The starting design is a 91-residue helical minibinder that sets its first two helices against an ASCH domain-containing protein from Fibrobacteraceae. All structures and binding effects described here are computed, and none has been measured.

Target sequence: MKTLTLSLKKQWFDKIKSGEKKEEYRENSEYWQRRLYRSMDANDAEFKNFDRLVFTLGYPNAGDKERRLVFKNPRIRIGTGRPEWGAEPGKQYFVITWED

Starting binder sequence: SEEEEAEEALQLLLPKLKDYADKGIKEAKSEEEKKALKSLIKAIIIVVDLVDGGVKLTAEEAAEIMEDYLEENGSEKGAKFLIKGLEMDDQ

Predicted complex (target, then binder):
């Protein structure tokens, strides 16, 4: 099992918990490229395969289930995000979606 | 499991340190300070690459690797920024 774990501020954690916010964003930086791509070959670019996605509210201690949201089968694409969910208009992101 | 908890802790620690360094670079008042913080980002990337290569690391082990890198590459100020970033409380 391969898990992607991402921290969130409270407002975005709450919106994902309620089902309102359907995607999460990370900047297309060298750091996130290294975390998310398995290969960045121009002819064979490929994201890592994750089986599970965990969002945390801040940086909770182990075992704090109230500060964790767990989803299955995250998917990653390059795209723009929705400003009401924290994206800058027109900015390219890693866009992360999941199965409910 | 103990391995899953260590992996989670590391996945949370590294972007926290990266964000600290990014903010410091934007606010830096000298080129020496910017260079030190950029070296910290390089140290963070080394740990990311090790984990990608299958190395199992605790947060403590990762911190030691980053500190060693910074010291070996002559960035004592970068090592001080690393220690300060590790002590950072996040509400």
């Amino acid at each position: 099992m391969k898990t992607l774990t991402l921290s969130l501020k409270k407002q975005w954690f709450d919106k994902i918990k309620s089902g309102e916010k359907k995607e999460e964003y990370r900047e297309n930086s060298e750091y996130w490229q290294r975390r998310l791509y398995r290969s960045m070959d121009a002819n064979d670019a490929e994201f890592k395969n994750f089986d599970r996605l965990v969002f945390t509210l801040g940086y909770p201690n182990a075992g704090d289930k109230e500060r964790r949201l767990v989803f299955k089968n995250p998917r990653i694409r390059i795209g723009t995000g929705r400003p009401e969910w924290g994206a800058e208009p027109g900015k390219q992101y890693f866009v992360i979606t999941w199965e409910d | 499991s103990e391995e899953e908890e260590a992996e989670e802790a590391l996945q949370l620690l590294l972007p926290k340190l990266k964000d600290y360094a990014d903010k410091g670079i934007k606010e830096a008042k000298s080129e020496e300070e910017k260079k030190a913080l950029k070296s910290l980002i390089k140290a963070i990337i080394i740990v990311v690459d090790l984990v990608d290569g299958g190395v199992k690391l605790t947060a403590e082990e990762a911190a030691e690797i980053m500190e060693d890198y910074l010291e070996e590459n002559g960035s004592e100020k970068g090592a001080k920024f690393l220690i300060k970033g590790l002590e950072m409380d996040d509400q």

Along binder helix 1, Glu5 touches target Ala62, Glu8 forms a salt bridge with target Arg68, and Gln11 hydrogen bonds to a target strand and to target Arg35. Binder Leu12 lies against target Thr5, Ser7, Thr56 and Tyr59, and binder Lys16 and Asp90 also meet that tyrosine.

Target Tyr31, on a helix, is surrounded by binder Leu14, Pro15 and Lys18 from helix 1 and Ile44, Ile45 and Val48 from helix 2. Binder Asp49 and Asp52 pair with target Arg34 and Lys48, respectively. Each variant edits the binder and is compared with its parent, the best design so far.

## Variant 1: Positions 66 and 67

Changing Met66 to Ala and Glu67 to Ala is computed to be strongly unfavorable. Both sit in binder helix 3 without lasting target contacts, yet the variant cannot be placed reliably on the target. Shortening them may remove support within the binder's own fold, though their effects cannot be separated. The starting design remains the parent.

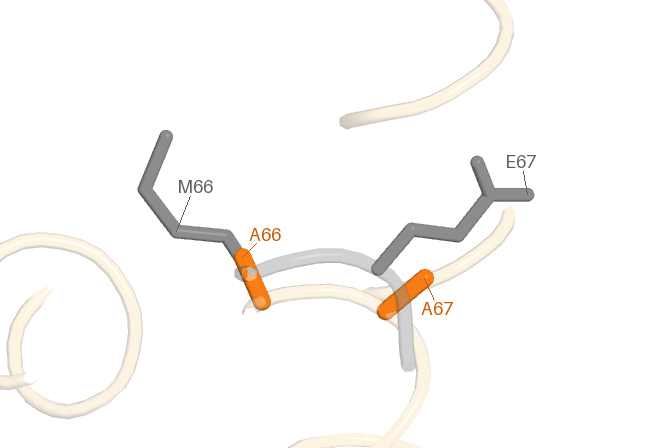
Met66 to Ala and Glu67 to Ala are overlaid on the parent's pose, with old side chains gray and new ones orange; target residues, blue in close-ups, are too distant to appear. In every panel, a dashed line is a polar contact in that particular model; a bond that most other predictions lack is treated as absent in the text.

## Variant 2: Positions 18 and 48

With Lys18 to Tyr and Val48 to Tyr, the binder is predicted to bind worse. Binder Tyr18 keeps the contact with target Tyr31 and reaches target Ser29. Binder Tyr48 retains valine's partners, touches target Arg35, and hydrogen bonds to the target's Lys48 and Arg34 backbone. However, binder Ile44 loses target Tyr31, suggesting that the added rings disturb the packing there. Neither edit is kept.

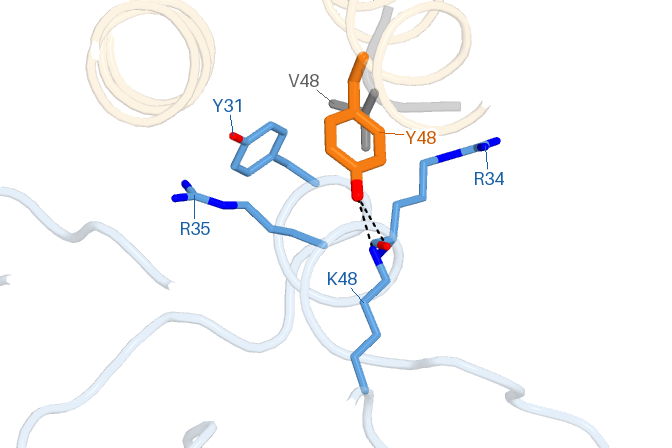
Val48 to Tyr is shown with target Tyr31, Arg34, Arg35 and Lys48.

## Variant 3: Position 11

Gln11 to Asp makes the design much less likely to bind, by the model. Glutamine hydrogen bonds to the backbone of target Thr3 and Thr5. Aspartate gains a salt bridge with target Arg35 but loses those strand bonds, probably because it is shorter and lacks an amide to donate hydrogen bonds. Gln11 stays.

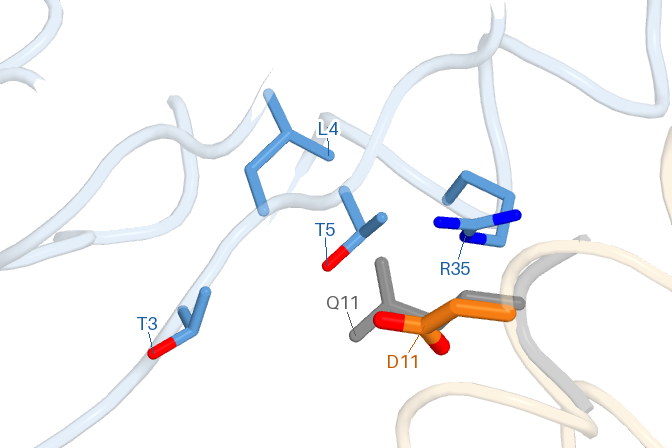
Gln11 to Asp appears beside target Thr3, Leu4, Thr5 and Arg35.

## Variant 4: Position 48

On its own, Val48 to Tyr is computed to be highly unfavorable and is discarded. Valine fits against target Tyr31 and Arg34, whereas the tyrosine variant has no dependable bound arrangement, perhaps because the ring is too large. The penalty is milder in variant 2, so binder Tyr18 appears to offset some of it.

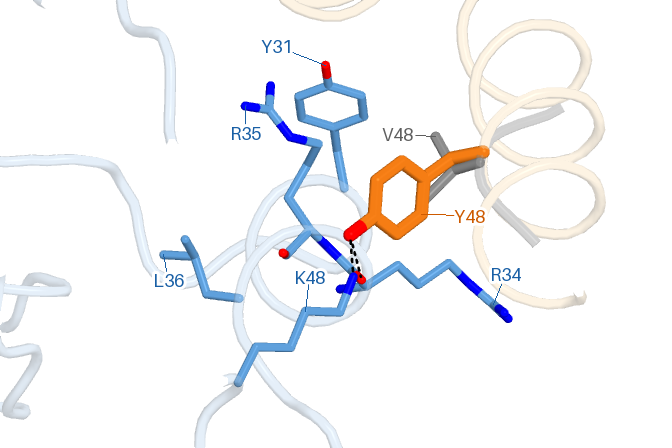
Val48 to Tyr is drawn among target Tyr31, Arg34, Arg35, Leu36 and Lys48.

## Variant 5: Positions 14 and 52

The variant combining Leu14 to Met and Asp52 to Leu is predicted to bind far worse. In the parent, Leu14 rests on target Tyr31 and Asp52 pairs with target Lys48. The new placement is too uncertain to read contacts from. Leucine cannot form that salt bridge, and flexible methionine may pack less well, so either edit could be responsible. Both are dropped.

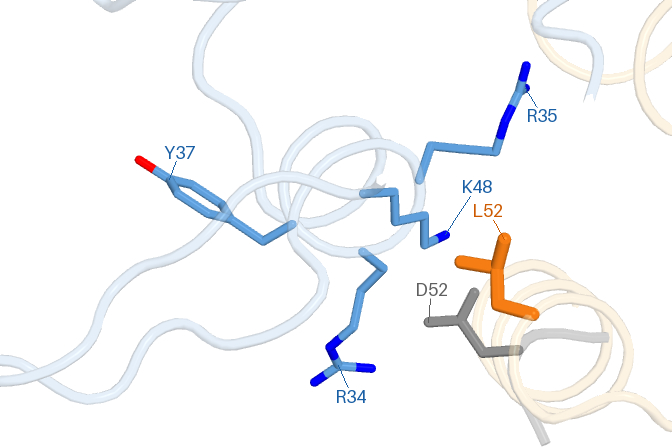
Asp52 to Leu is overlaid on the parent's pose near target Arg34, Arg35, Tyr37 and Lys48.

## Variant 6: Position 15

Pro15 to Phe is computed to be unfavorable. Proline lies against target Tyr31 and Trp32. Phenylalanine keeps the tryptophan contact, extends to target Ser7 and Tyr59, and makes a backbone hydrogen bond to target Tyr31, but binder Leu14 loses its contact with Tyr31. Target Glu27 also gains a salt bridge with binder Lys18 while nearing the like charge of binder Asp22. The ring seems to shift helix 1, and the edit is not kept.

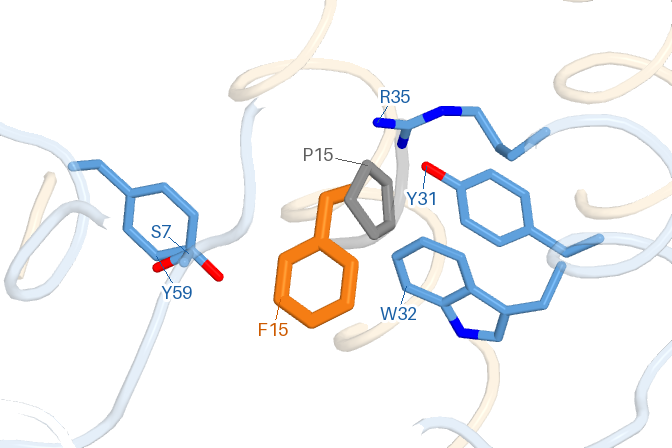
Pro15 to Phe is shown with target Ser7, Tyr31, Trp32, Arg35 and Tyr59.

## Variant 7: Position 18

With Lys18 to Gln, the design is predicted to bind better. Both side chains lean on target Tyr31, so the contacts do not explain the gain. Removing a positive charge may help on a face that carries target Arg34 and Arg35, which would also fit the apparent benefit of binder Tyr18. This variant becomes the parent.

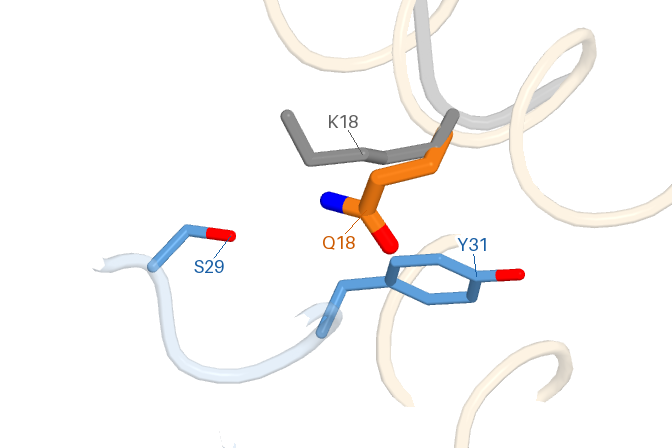
Lys18 to Gln appears next to target Ser29 and Tyr31.

## Variant 8: Position 44

Ile44 to Leu leaves the binder far less likely to bind, by the model. Either residue touches target Tyr31, and the contacts offer no reason for so large a loss. These side chains differ only in branching, a reminder that a conservative edit need not have a small effect. The parent is unchanged.

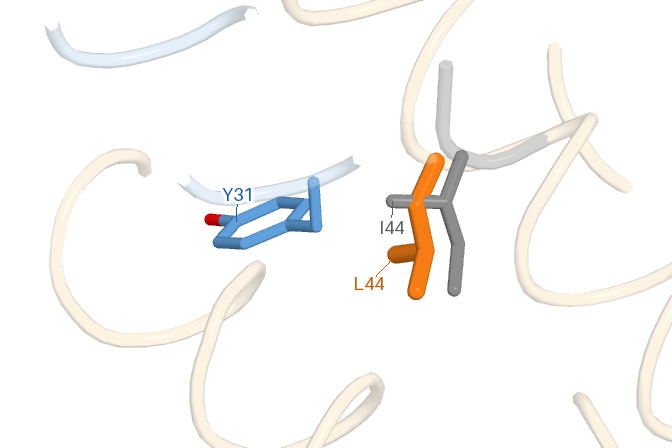
Ile44 to Leu is drawn beside target Tyr31.

## Variant 9: Position 8

Changing Glu8 to Lys is computed to be very unfavorable. Glutamate touches target Thr5 and pairs with target Arg68, while the lysine variant yields no trustworthy complex. The charge reversal probably turns attraction to that arginine into repulsion, and Glu8 is retained.

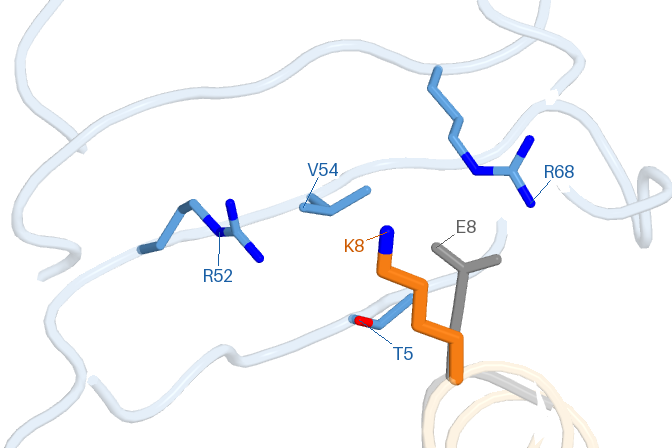
Glu8 to Lys is superimposed on the parent's pose with target Thr5, Arg52, Val54 and Arg68.

## Variant 10: Positions 44 and 47

A binder carrying Ile44 to Leu and Val47 to Ile is predicted to bind much worse. In the parent's helix 2, Ile44 meets target Tyr31 and Val47 has no consistent target partner; the variant's placement is uncertain. Leu44 is already costly alone, and enlarging its neighbor does not rescue it. The pair is set aside.

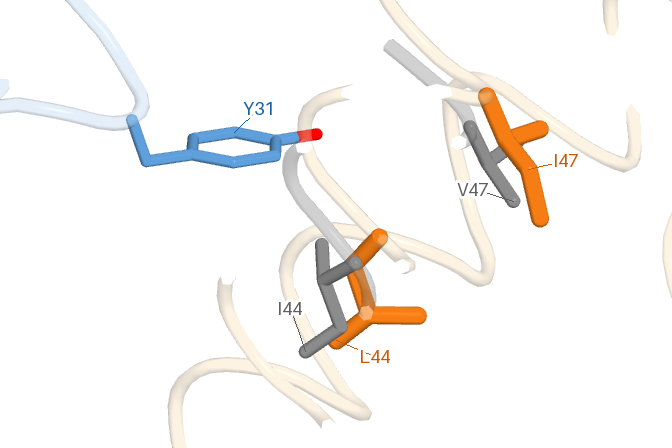
Ile44 to Leu and Val47 to Ile are shown with target Tyr31.

## Variant 11: Positions 15 and 44

Together, Pro15 to Asp and Ile44 to Leu are computed to be favorable. Where proline only packed against target Tyr31 and Trp32, aspartate hydrogen bonds to the tyrosine, still touches the tryptophan, and forms a salt bridge with target Arg35. Binder Leu44 stays against target Tyr31, although binder Val48 leaves that ring, and binder Asp90 gains a salt bridge with target Arg67.

Only Asp15 distinguishes this design from variant 8, so it accounts for the recovery, plausibly by satisfying polar groups that proline cannot. Whether Leu44 helps in its presence is unknown. Both edits join Gln18 in the new parent.

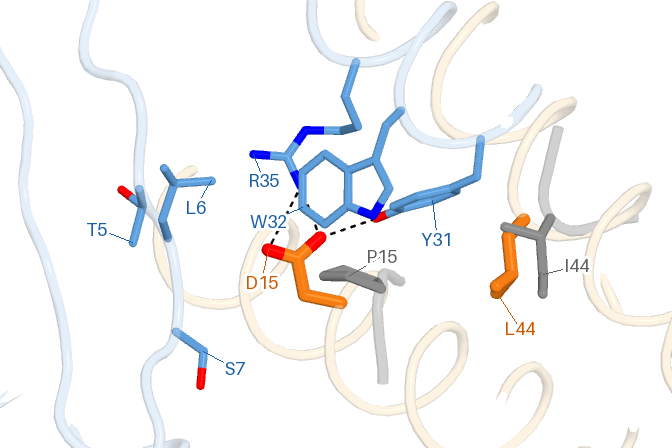
Pro15 to Asp and Ile44 to Leu appear with target Thr5, Leu6, Ser7, Tyr31, Trp32 and Arg35.

## Variant 12: Position 15

After Asp15 to Tyr, the design is much less likely to bind, by the model. The ring lies against target Ser7, Trp32 and Tyr59, giving up aspartate's bonds to target Tyr31 and Arg35. Binder Gln11 stops packing against target Arg35, and binder Leu14 loses target Tyr31, as it does with Phe15. An aromatic ring here appears to displace its neighbors. Asp15 stays.

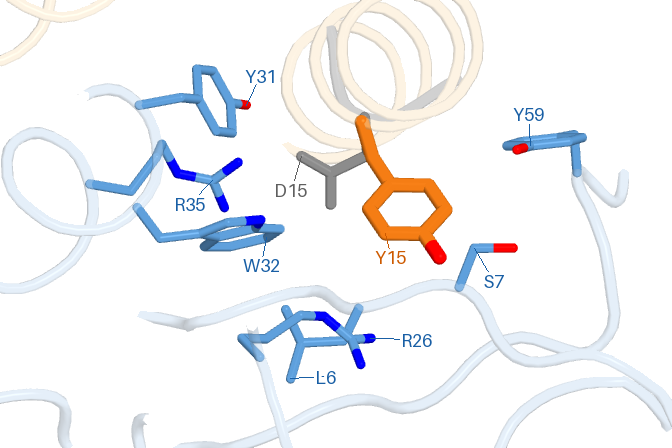
Asp15 to Tyr is drawn with target residues including Ser7, Tyr31, Trp32, Arg35 and Tyr59.

## Variant 13: Position 23

Lys23 to Glu is computed to be neutral and is not adopted. Neither side chain at this helix 1 position holds a contact with the target, which probably explains why the charge reversal is tolerated. Binder Leu12 loses its contact with target Tyr59 at no evident cost.

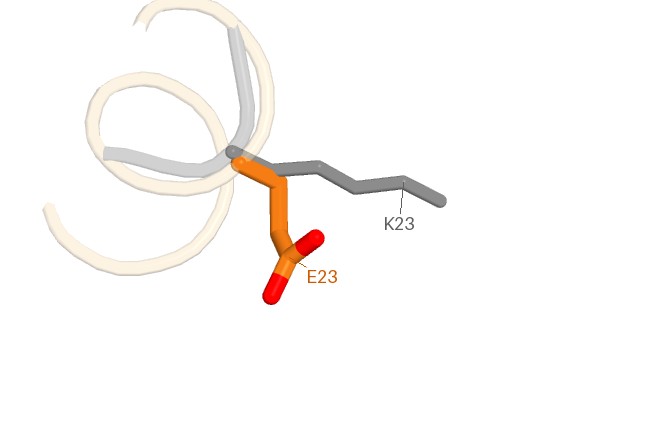
Lys23 to Glu is shown with no target residue near enough to draw.

## Variant 14: Positions 15 and 91

With Asp15 to Gln and Gln91 to Arg, the variant is predicted to bind about as well as the parent. Binder Gln15 trades aspartate's bonds for hydrogen bonds to the backbone of target Thr5 and Ser7, while still touching target Trp32. Target Tyr59 loses binder Leu12, Asp90 and its faint contact with position 91, but gains binder Met88. A different polar network seems workable at position 15, although the second edit clouds that reading. The parent stands.

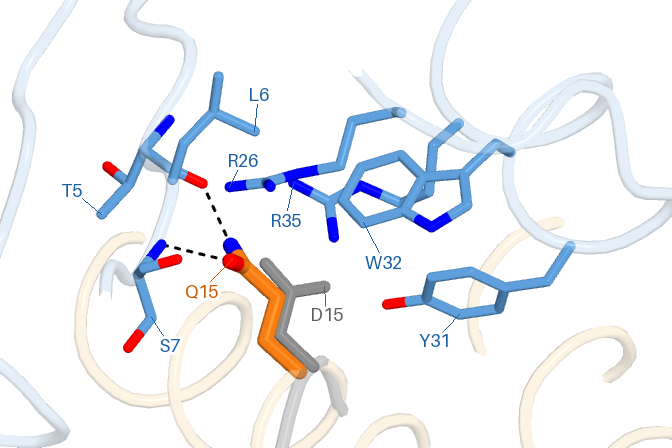
Asp15 to Gln appears among target residues including Thr5, Leu6, Ser7, Tyr31, Trp32 and Arg35.

## Variant 15: Position 80

Lys80 to Glu leaves the design about as likely to bind, by the model. This position in binder helix 4 has no regular target partner with either charge, so it seems to matter little to the interface. The edit is not carried forward.

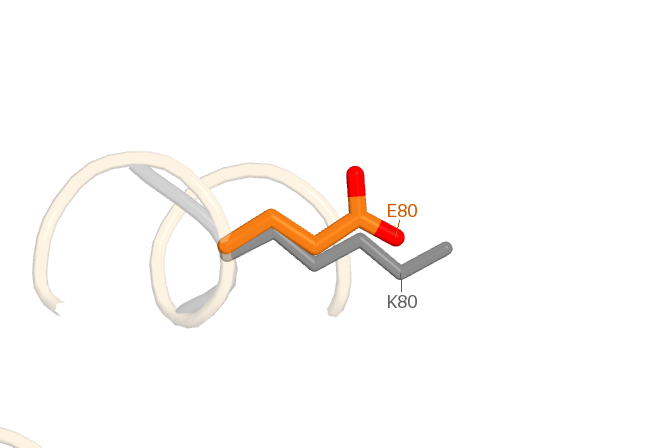
Lys80 to Glu is drawn with the target out of range.

## Variant 16: Position 77

Changing Lys77 to Glu is computed to make little difference, and the parent is retained. Neither residue engages the target from this part of helix 4. Binder Asp90 loses its bonds to target Arg67 and the target Tyr59 backbone, hinting that they contribute little.

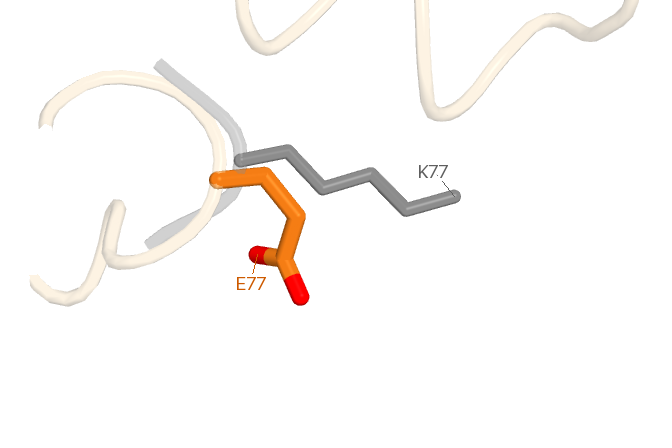
Lys77 to Glu appears without any nearby target residue.

## Variant 17: Positions 5 and 48

Glu5 to Trp with Val48 to Phe gives a design predicted to bind far worse. Binder Trp5 keeps target Ala62 and adds target Gly63 and Arg68. Binder Phe48 contacts target Tyr31 and Arg35, where valine contacts Arg34 and Arg35. Packing is lost between binder Gln11 and target Arg35, and between binder Leu14 and target Tyr31. Crowding at position 48 would match the tyrosine variants, but Trp5 may share the blame. Both edits are discarded.

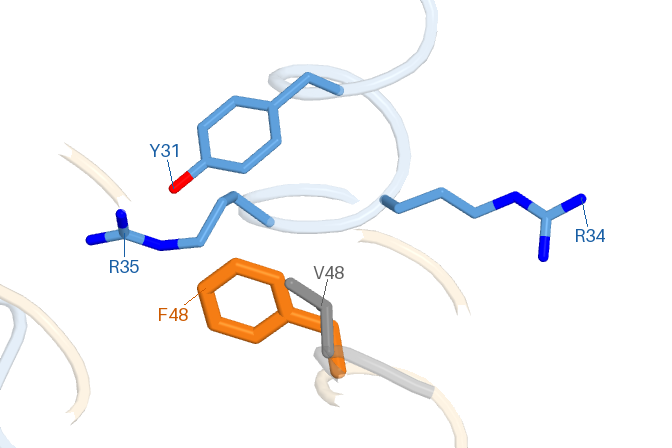
Val48 to Phe is shown with target Tyr31, Arg34 and Arg35.

## Variant 18: Position 90

Asp90 to Ile is computed to be roughly neutral. From the binder's tail, aspartate touches target Gly58 and Tyr59, hydrogen bonds to the latter's backbone, and pairs with target Arg67. Isoleucine maintains none of this. Contacts made by a presumably mobile chain end may be worth little. The parent keeps Asp90.

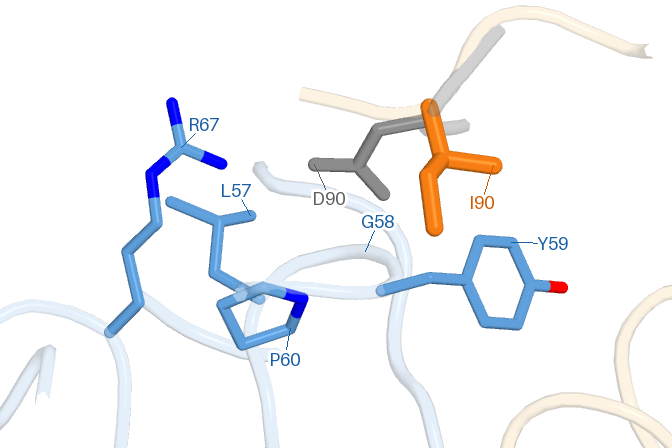
Asp90 to Ile is drawn near target Leu57, Gly58, Tyr59, Pro60 and Arg67.

## Variant 19: Position 91

With Gln91 to Asn, the binder is predicted to bind much as before. Its terminal residue grazes target Arg67 instead of target Tyr59, and binder Asp90 loses its polar bonds to both, again suggesting that the tail is forgiving. The edit is not kept.

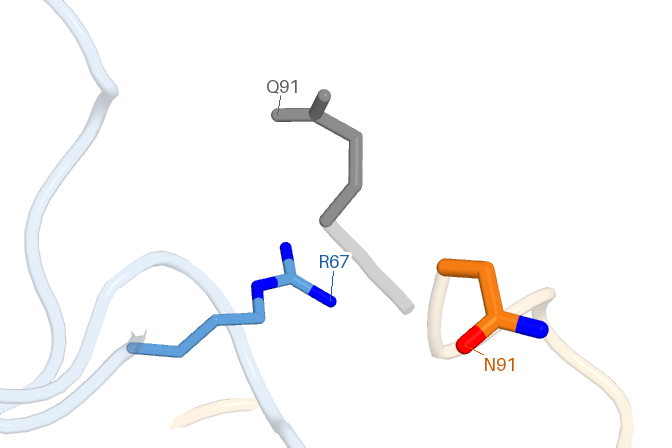
Gln91 to Asn appears beside target Arg67, with the parent overlaid on the variant's pose.

## The final design

The best design is variant 11, which carries Pro15 to Asp, Lys18 to Gln and Ile44 to Leu. It is predicted to bind far better than the starting design, and its interface is modelled with confidence.

Final binder sequence: SEEEEAEEALQLLLDKLQDYADKGIKEAKSEEEKKALKSLIKALIIVVDLVDGGVKLTAEEAAEIMEDYLEENGSEKGAKFLIKGLEMDDQ

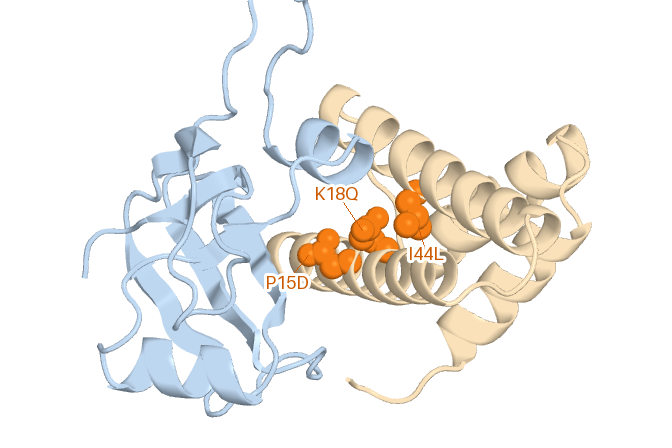
The whole final complex shows the target in pale blue and the binder in pale orange, with side chains that differ from the start as orange spheres.

## What this target wants

The predictions favor a binder whose helix 1 offers well-placed polar groups: an acid at position 8 for target Arg68, glutamine at 11 for the backbone of target Thr3 and Thr5, and aspartate at 15 for target Tyr31 and Arg35. Glutamine appears to be an alternative at 15, and it is preferred to lysine at 18.

Around target Tyr31 and Arg34, the favored design places aliphatic side chains at binder positions 14, 44, 45 and 48, with Leu44 faring well only once Pro15 gives way to aspartate or glutamine. It also retains binder Leu12 against the target's strands, and binder Asp49 and Asp52 opposite target Arg34 and Lys48, though none of these three is tested alone.

Binder positions 23, 77, 80, 90 and 91 tolerate the edits tried. The predictions argue against aromatic rings at 15 or 48, lysine at 8, aspartate at 11, and trimming both 66 and 67 to alanine, even though that pair lies away from the interface.